Side-chain changes in a minibinder against a deaminase-reductase domain protein

The target is a bacterial bifunctional deaminase-reductase C-terminal domain-containing protein from Actinomycetes. Its binding site is formed mostly by helices and loops, with hydrophobic side chains interspersed among charged ones.

Target sequence, possibly one domain of the protein: MVNAEGHVGSPTKEVGLRKLSYFIGMSLDGYIAGPDGEIQFLLDQVSPAYLEYLKTEWPETLATPGRQYFGCDDAENTRYDTVLMGRATYALGLKDGVVDPYAHLSTYVFSRSLTQPPHASVQLVTGDPVAKVRELKRRDGLGIWLCGGGDLAGQLAEEIDELVIKTYPVLAGAGIRMVSGEFAARQFELIESRSFDNGAVVAKYARKR

Starting binder, 68 residues: SKEENRERIARGAREGGLTVDERIEEVARILLIYLISPPGANSANEEEQVRRAAELLRRYNRAVEAQD

Backbone model:
């Protein structure tokens, strides 16, 4: 028998504030890619045990072809139901026929240059990114995953509620920063951290204020 | 299990009309773009990057198979 709200524990519109979570990998010195978009130096740090961790604890962040390959495409969403990408991030899969890289998530692509959605399964955002994120936060749902890149993260910096940072034991010295933009100090509180056999540290931070 | 992992990979290759090695390289391209670090990636050295990502997947498969 279902009560008017459906459950013990009252599933209301206030069930968990939807959070904007920036989940991303970077070098020790804060670069998510090299100057020409190189990512091999980060990929070189990934070990099988670390990959298993990503598969089992962060299945929402695996692209659909990877989920199929690892046998976890049916993994239930528990952290995120939505992913935000800049146009450049989205476009990289197109040459390989990947038009819906996160089929288990609602996908928003941010671009001022595109005039229509690149695919029926993808929502195009041409307006103010902050306004769109605030709208999404008011809906019921799980967390919102900011996939990247540094420019979109910079535009959304005030809206970021959570960081989940995969720091790899490598220095880049130059490249694309995890956040681009004007100087502004934004404080976060360390919630948890975990180190791995490859030297990676995954740390979760919550926005203060 | 070892058998389940091998069959899943082989099935994916058959469905795509690929050898197992070609399937691994196909998935490595996607892994490169989306799993480790959302991109900035450019196409310079892409084939080398794919080859190294494929090596990671092969290492992962061996680790799964070594579980008993």
């Amino acid at each position: 028998m279902v009560n008017a709200e459906g459950h013990v524990g009252s599933p209301t519109k206030e069930v968990g504030l939807r959070k904007l979570s920036y989940f991303i990998g970077m070098s020790l010195d804060g670069y998510i890619a090299g100057p020409d978009g190189e990512i091999q130096f980060l990929l070189d740090q990934v070990s099988p045990a670390y990959l298993e961790y990503l598969k089992t604890e962060w299945p929402e962040t695996l692209a659909t072809p990877g989920r199929q390959y690892f046998g976890c495409d049916d993994a239930e969403n528990t952290r995120y139901d939505t992913v935000l990408m800049g146009r450049a991030t989205y476009a990289l899969g197109l040459k390989d026929g990947v038009v819906d890289p996160y089929a288990h998530l609602s996908t928003y692509v941010f671009s001022r240059s595109l005039t229509q959605p690149p695919h029926a399964s993808v929502q195009l955002v041409t307006g103010d990114p902050v306004a769109k994120v605030r709208e999404l936060k008011r809906r019921d749902g799980l967390g919102i995953w900011l996939c990247g890149g540094g420019d979109l993260a910079g535009q959304l910096a005030e809206e970021i509620d959570e960081l989940v940072i995969k720091t790899y034991p490598v220095l880049a010295g130059a490249g694309i920063r995890m956040v681009s933009g004007e100087f502004a100090a934004r404080q976060f509180e360390l919630i948890e951290s975990r180190s791995f056999d490859n030297g990676a540290v995954v740390a979760k931070y919550a926005r203060k204020r | 299990s070892k058998e389940e992992n091998r069959e899943r990979i082989a099935r994916g290759a058959r469905e795509g009309g690929l050898t197992v090695d070609e399937r691994i390289e196909e998935v490595a391209r996607i892994l490169l773009i989306y799993l480790i670090s959302p991109p900035g990636a450019n196409s310079a050295n892409e084939e080398e990057q794919v080859r190294r990502a494929a090596e990671l997947l092969r290492r992962y498969n061996r680790a799964v198979e070594a579980q008993d």

The binder has three helices. Helix 1 lies against target Tyr69 and Phe70, helix 2 crosses the hydrophobic surface, the following loop reaches target Ile32 and Thr89, and helix 3 runs beside target Gln40 through Glu52. All structures and binding effects here are computed rather than measured, so read them as predictions.

Each variant is compared with the reference, the best design so far, beginning with the starting binder. Changes carry forward only when a variant becomes the reference.

1. Q: Binder loop residue Pro39 rests against target Thr89 and Leu92. What does p.Pro39Ser do? A: Predicted binding is much stronger, and this variant becomes the reference. The serine contacts target Ile32, while the backbone of binder Pro38 gains a hydrogen bond to target Thr89. Removing the rigid ring probably lets the loop settle more favorably.

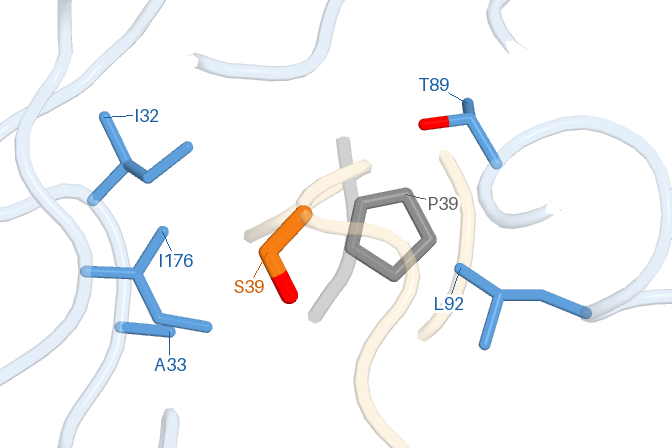
Close-up of p.Pro39Ser, with the old side chain gray, the new one orange, and target residues including Ile32, Thr89 and Leu92 blue. The close-ups each come from a single predicted structure, whose polar contacts are dashed; the discussion ignores those that don't recur across predictions.

2. Q: In helix 2, binder Arg23 grazes target Pro65, Gln68 and Tyr69. In helix 3, binder Tyr60 contacts target Pro48, Leu51 and Phe70 and hydrogen-bonds to Glu52. What follows from p.Arg23Lys/p.Tyr60Arg? A: Predicted affinity decreases sharply, and the binder cannot be placed reliably. Losing the well-seated aromatic ring is the likelier cause, although the changes are not separated.

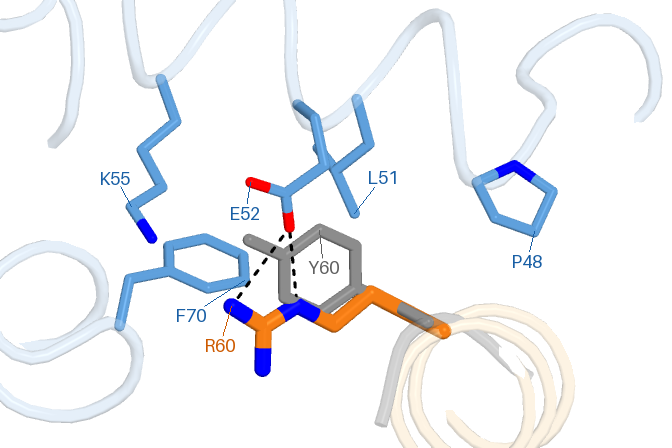
The p.Tyr60Arg change beside target Pro48, Leu51, Glu52 and Phe70.

3. Q: Binder Arg59, in helix 3, leans on target Pro48. How does p.Arg59Leu fare? A: The predicted effect is negative. Leucine hardly reaches that proline, and binder Gln49 loses its hydrogen bonds to the target backbone. Arginine's length may matter more here than added hydrophobicity.

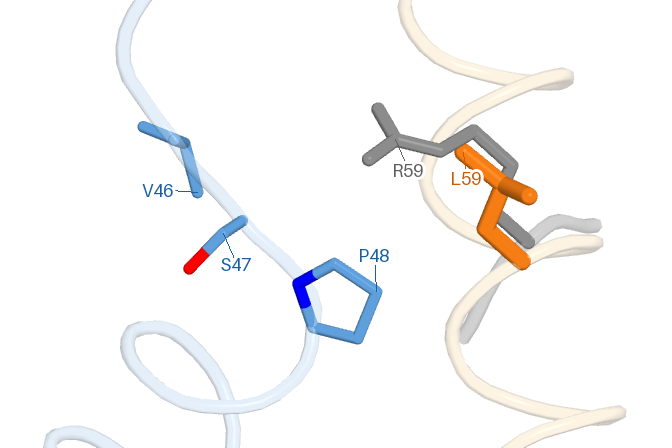
The p.Arg59Leu change near target Val46, Ser47 and Pro48.

4. Q: Binder Arg8, in helix 1, hydrogen-bonds to the backbone of target Tyr69. Binder Leu31, in helix 2, contacts target Phe70, and binder Pro38 meets target Ile24, Thr89 and Cys147. What about p.Arg8Tyr/p.Leu31Val/p.Pro38Ile? A: This is expected to be a much weaker binder, and no dependable arrangement emerges. A lost hydrogen bond, a shorter hydrophobic side chain or a reshaped loop could each contribute.

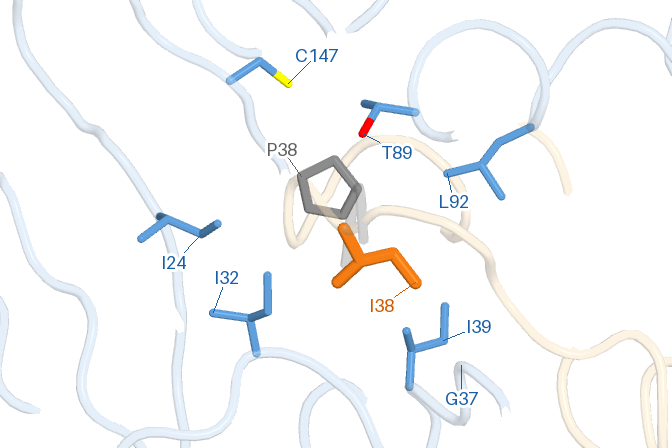
The p.Pro38Ile change among target Ile24, Ile32, Thr89 and Cys147.

5. Q: Binder loop residue Asn42 only brushes target Asp36, Gly37 and Leu92. What does p.Asn42Pro do? A: Predicted binding is essentially unchanged, so the reference stays. Proline settles against target Leu92 and binder Ser39 reaches target Ile176, but these contacts apparently add little.

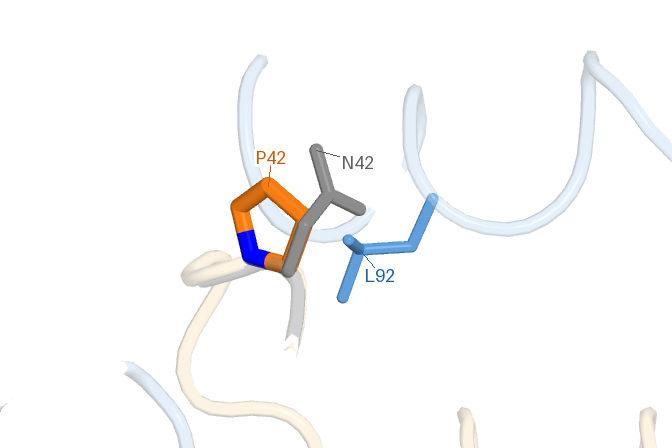
The p.Asn42Pro change next to target Leu92.

6. Q: Binder Ile33, in helix 2, contacts target Leu92, which binder Asn42 skims. How does p.Ile33Lys/p.Asn42Pro compare? A: Predicted affinity increases, and both changes enter the reference. Lysine keeps the contact with target Leu92 and forms a salt bridge to target Asp96, despite the nearby positive charge of target Lys95. Since the proline alone is neutral, the lysine probably supplies the gain by combining a hydrocarbon stem with a charged tip.

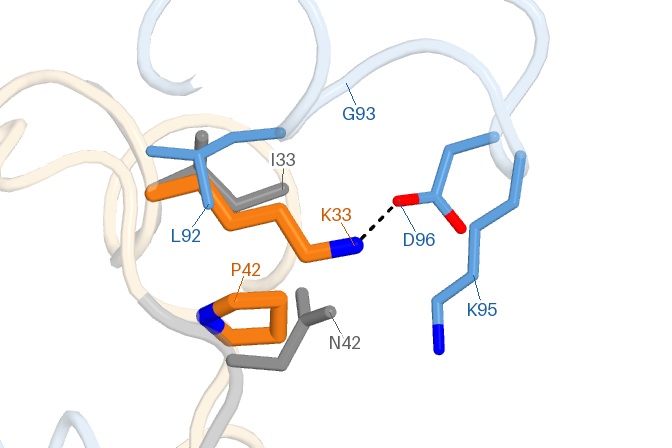
The p.Ile33Lys/p.Asn42Pro changes with target Leu92, Lys95 and Asp96.

7. Q: Binder Arg23 grazes target Gln68 and Tyr69, binder loop residue Ser37 hydrogen-bonds to the backbone of target Ile32, and binder Arg52, in helix 3, pairs with target Asp44. What does p.Arg23Tyr/p.Ser37Leu/p.Arg52Glu give? A: The modelled interaction gets weaker. Tyrosine contacts target Tyr69, leucine trades the hydrogen bond for nonpolar contacts, and glutamate sits near the acidic target Asp44. The lost bond and charge repulsion are both plausible costs.

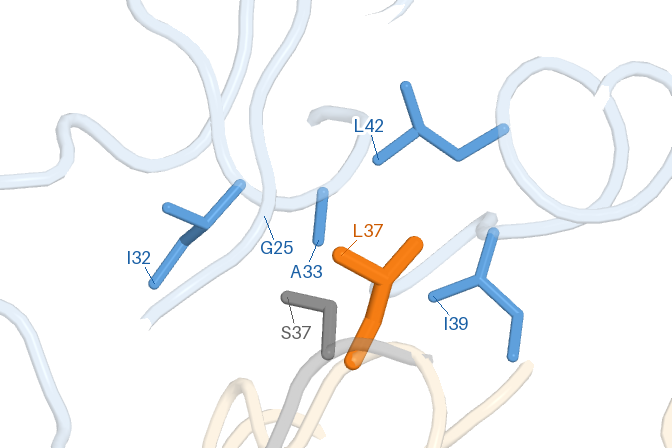
The p.Ser37Leu change amid target Gly25, Ile32, Ile39 and Leu42.

8. Q: Binder Gly16 (helix 1) and Glu26 (helix 2) make no lasting target contact, and binder Ala63 (helix 3) just reaches target Pro48. What happens with p.Gly16Arg/p.Glu26Phe/p.Ala63Met? A: Predicted binding is stronger, making this the reference. Arginine hydrogen-bonds to target Gln68, phenylalanine covers target Pro65, Asp96 and Val98, and methionine lies over target Pro48 and Ala49. The larger side chains seem to extend the interface, though their individual shares are unresolved.

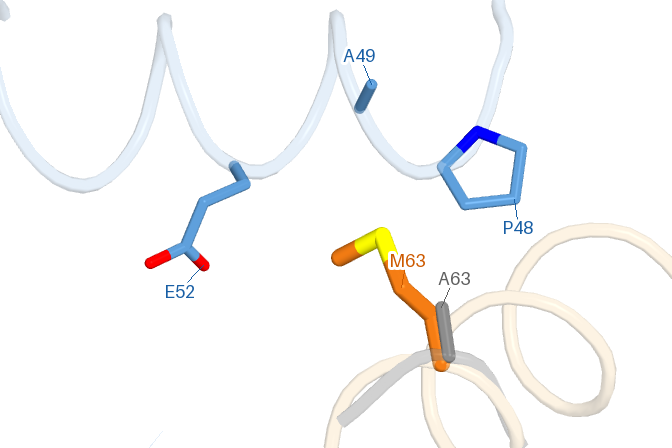
The p.Ala63Met change beside target Pro48, Ala49 and Glu52.

9. Q: Binder Val27, in helix 2, touches target Tyr69. In helix 3, binder Gln49 hydrogen-bonds to the backbone of target Ile39 and Gln40, and binder Leu56 fits against target Val46, Ser47, Pro48 and Leu51. How does p.Val27Tyr/p.Gln49Tyr/p.Leu56Val fare? A: The predicted effect is strongly negative. Both tyrosines find contacts, but the glutamine's hydrogen bonds vanish and valine reaches only target Leu43 and Val46. Binder Ile24 also leaves target Tyr69, suggesting that the altered sizes disturb the surrounding fit.

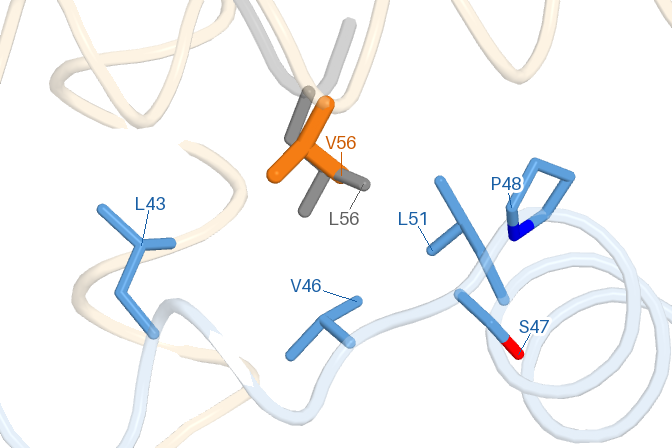
The p.Leu56Val change near target Leu43, Val46, Pro48 and Leu51.

10. Q: Binder Ile24, in helix 2, contacts target Tyr69, binder Ser37 bonds to target Ile32, and binder Leu56 sits by target Val46 and Leu51. What does p.Ile24His/p.Ser37Gln/p.Leu56Ala do? A: Predicted affinity decreases greatly. Histidine hydrogen-bonds to target Tyr69, glutamine bonds to the backbone of target Gly37 instead of Ile32, and alanine has no consistent partner. The new polar contacts apparently cannot offset lost hydrophobic packing and altered loop anchoring.

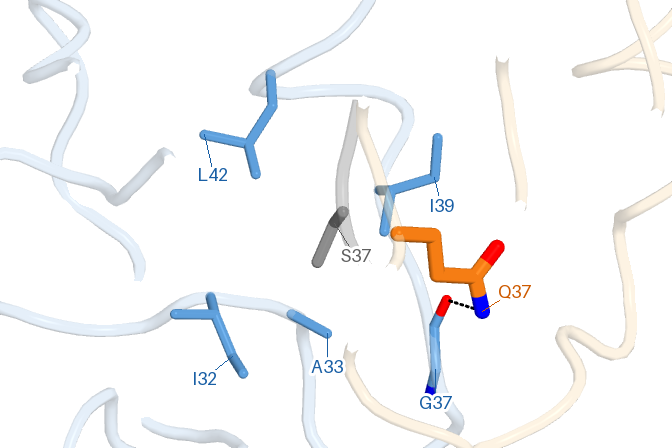
The p.Ser37Gln change with target Ile32, Gly37 and Ile39.

11. Q: Besides bonding to the backbone of target Ile32, binder Ser37 touches target Ile39. What is the effect of p.Ser37Asp alone? A: Predicted binding is much weaker. Aspartate still touches target Ile39, but the hydrogen bond is gone. A carboxylate cannot donate a hydrogen bond as a hydroxyl can, and its charge is probably costly in these nonpolar surroundings.

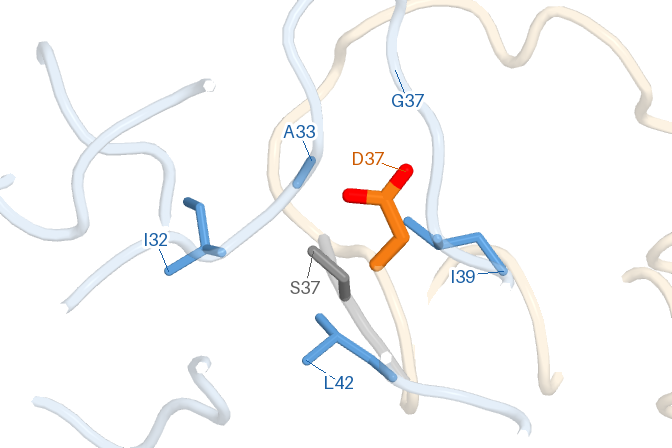
The p.Ser37Asp change beside target Ile32, Ile39 and Leu42.

12. Q: Binder Pro42 lightly touches target Asp36, Gly37 and Leu92. How does p.Pro42Val compare? A: The predicted effect is neutral. Valine only brushes target Asp36 and Gly37. With asparagine, proline and valine behaving alike, this loop position appears peripheral.

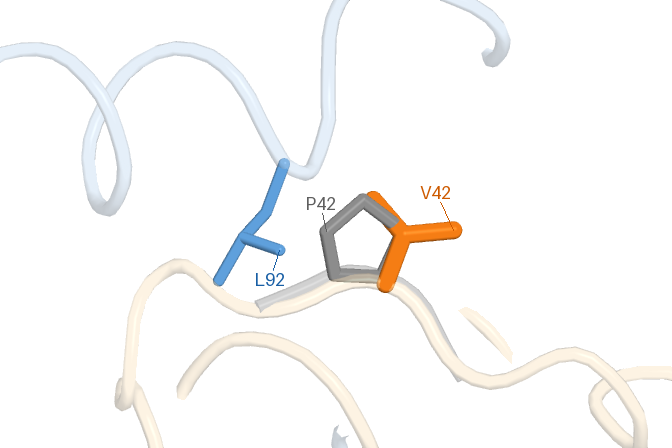
The p.Pro42Val change near target Leu92.

13. Q: Binder Arg52 lies against target Gln40 and forms a salt bridge with target Asp44. What follows from p.Arg52Lys? A: Predicted affinity stays about level. Lysine keeps the contact with target Gln40 but loses the salt bridge, suggesting that this ion pair contributes little. Reversing the charge, as in variant 7, may be a different matter.

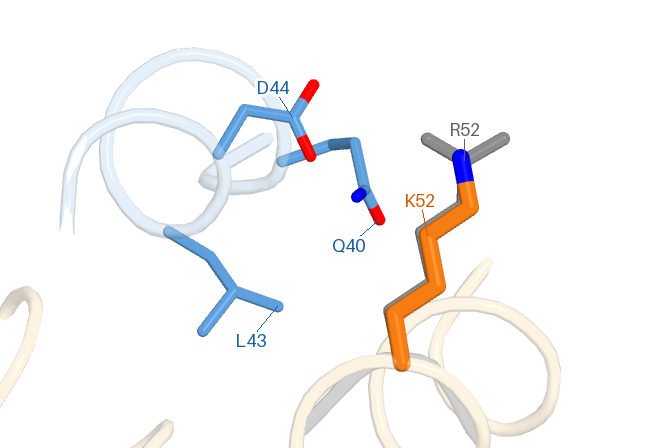
The p.Arg52Lys change with target Gln40, Leu43 and Asp44.

14. Q: Binder Ile9 (helix 1) contacts target Tyr69, binder Ile36 (helix 2) nestles among target Ile39, Leu42 and Leu43, and binder Ser37 bonds to target Ile32. What about p.Ile9Trp/p.Ile36Tyr/p.Ser37Met? A: The modelled interaction gets far weaker. Tryptophan stays on target Tyr69, tyrosine exchanges target Leu42 for Val46, and methionine touches target Ile39 and Leu92 without the hydrogen bond. Losing the serine again fits the pattern, although crowding by the aromatics could contribute.

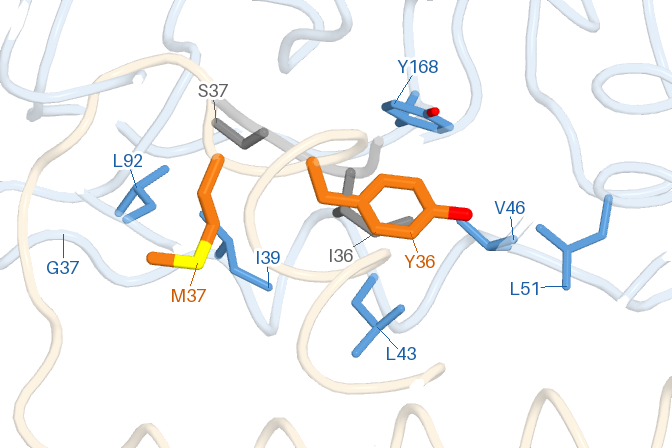
The p.Ile36Tyr/p.Ser37Met changes among target Ile39, Leu43, Val46 and Leu92.

15. Q: Binder Arg16 hydrogen-bonds to target Gln68. What does p.Arg16Ser do? A: Predicted binding is about the same, and the reference keeps arginine. Serine makes no persistent contact, while binder Ala44 gains a backbone hydrogen bond with target Asp36. The arginine seems dispensable, which points to binder Phe26, Met63 or both for the gain in variant 8.

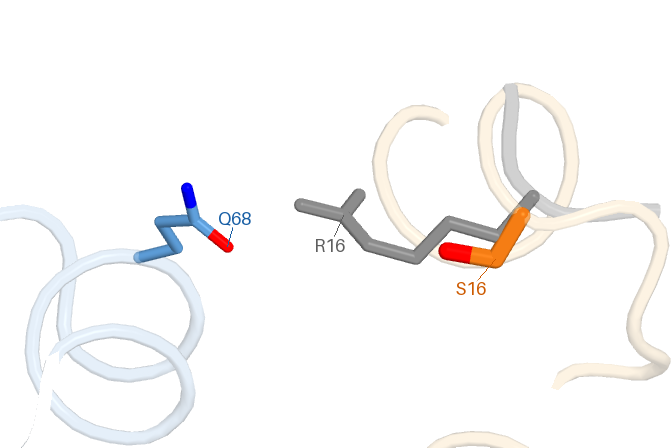
The p.Arg16Ser change beside target Gln68.

16. Q: Binder Arg8 engages target Tyr69, Phe70 and Gly71, binder Leu31 meets target Phe70, and binder Arg52 contacts target Gln40 and Asp44. How does p.Arg8Gly/p.Leu31Lys/p.Arg52Gly fare? A: It is expected to be a far weaker binder, and its placement is too uncertain to assign contacts. Glycines remove side chains and tend to destabilize helices, while lysine puts charge at a hydrophobic position. Any of these could be responsible.

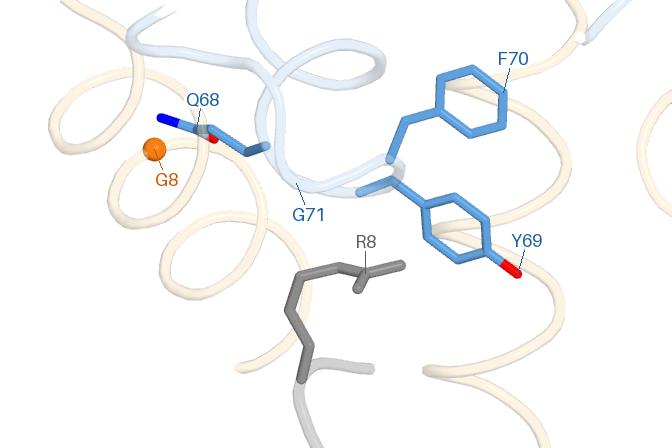
The p.Arg8Gly change near target Tyr69, Phe70 and Gly71, with the variant laid onto the reference's pose.

17. Q: In helix 2, binder Arg29 pairs with target Asp96, and binder Ile30 contacts target Pro65, Asp96 and Val98. Binder Gln49 bonds to the backbone of target Ile39 and Gln40. What does p.Arg29Phe/p.Ile30Lys/p.Gln49Ala give? A: Predicted affinity decreases steeply, and the binder shifts position. Lysine takes over the salt bridge but leaves target Pro65 and Val98, while phenylalanine and alanine make only glancing contacts. Lost nonpolar packing and lost hydrogen bonds are both likely costs.

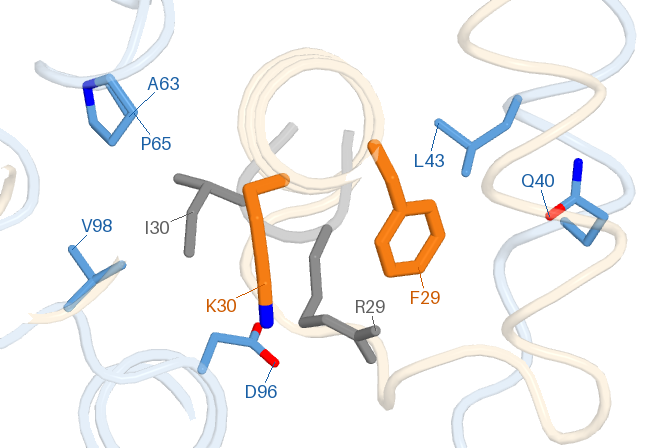
The p.Arg29Phe/p.Ile30Lys changes with target Gln40, Pro65, Asp96 and Val98.

18. Q: Binder Arg23 now rests against target Tyr69. What does p.Arg23Tyr do alone? A: The predicted effect is positive, and this variant becomes the reference. Tyrosine keeps the same partner and binder Leu57 also reaches it, although binder Arg29 loses its salt bridge to target Asp96. An aromatic ring probably fits target Tyr69 better, a benefit that the accompanying changes may mask in variant 7.

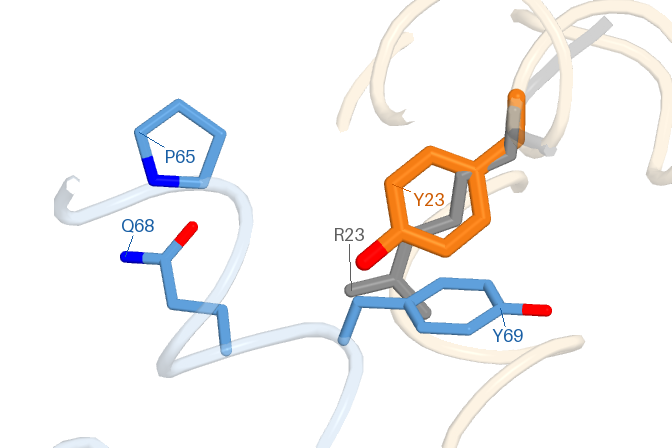
The p.Arg23Tyr change beside target Pro65, Gln68 and Tyr69.

Variant 18 is the best design overall, with much stronger predicted binding than the start. It carries p.Gly16Arg/p.Arg23Tyr/p.Glu26Phe/p.Ile33Lys/p.Pro39Ser/p.Asn42Pro/p.Ala63Met.

Final binder sequence: SKEENRERIARGARERGLTVDEYIEFVARILLKYLISPSGAPSANEEEQVRRAAELLRRYNRMVEAQD

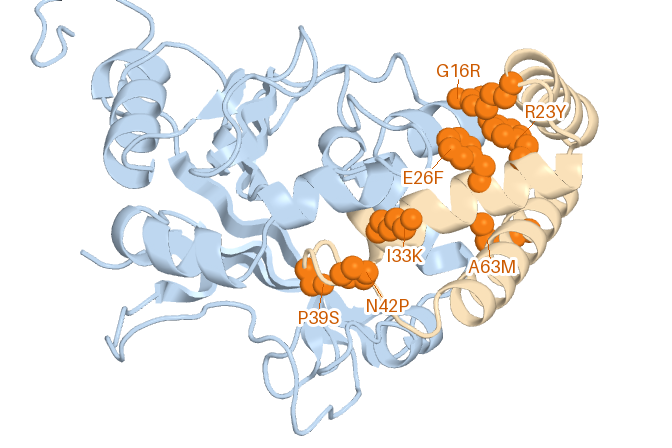
The whole final complex, with the target pale blue, the binder pale orange, and side chains that differ from the start as orange spheres.

The predictions favor small polar side chains around the binder's loop residue Pro38: Ser37 to hydrogen-bond with the backbone of target Ile32, and serine rather than proline at position 39. In helix 2 they favor an aromatic ring at binder position 23, against target Tyr69, and lysine at binder position 33, spanning target Leu92 and Asp96. In helix 3, binder position 59 prefers arginine to leucine.

Grouped changes give less certain support for hydrophobic side chains at binder positions 26 and 30 over target Pro65 and Val98, at binder 31 beside target Phe70, at binder 36 beside target Leu42, and at binder 56 and 63 around target Pro48. They also suggest keeping the hydrogen-bonding binder residues Arg8, Gln49 and Tyr60. Binder positions 16 and 42 appear tolerant, and 52 accepts either arginine or lysine.

The predictions argue against a charged or bulky replacement for binder Ser37. More tentatively, they discourage shrinking or charging the binder's hydrophobic residues at 30, 31, 56 and 60, putting glycine into its helices, or placing an acidic side chain opposite target Asp44.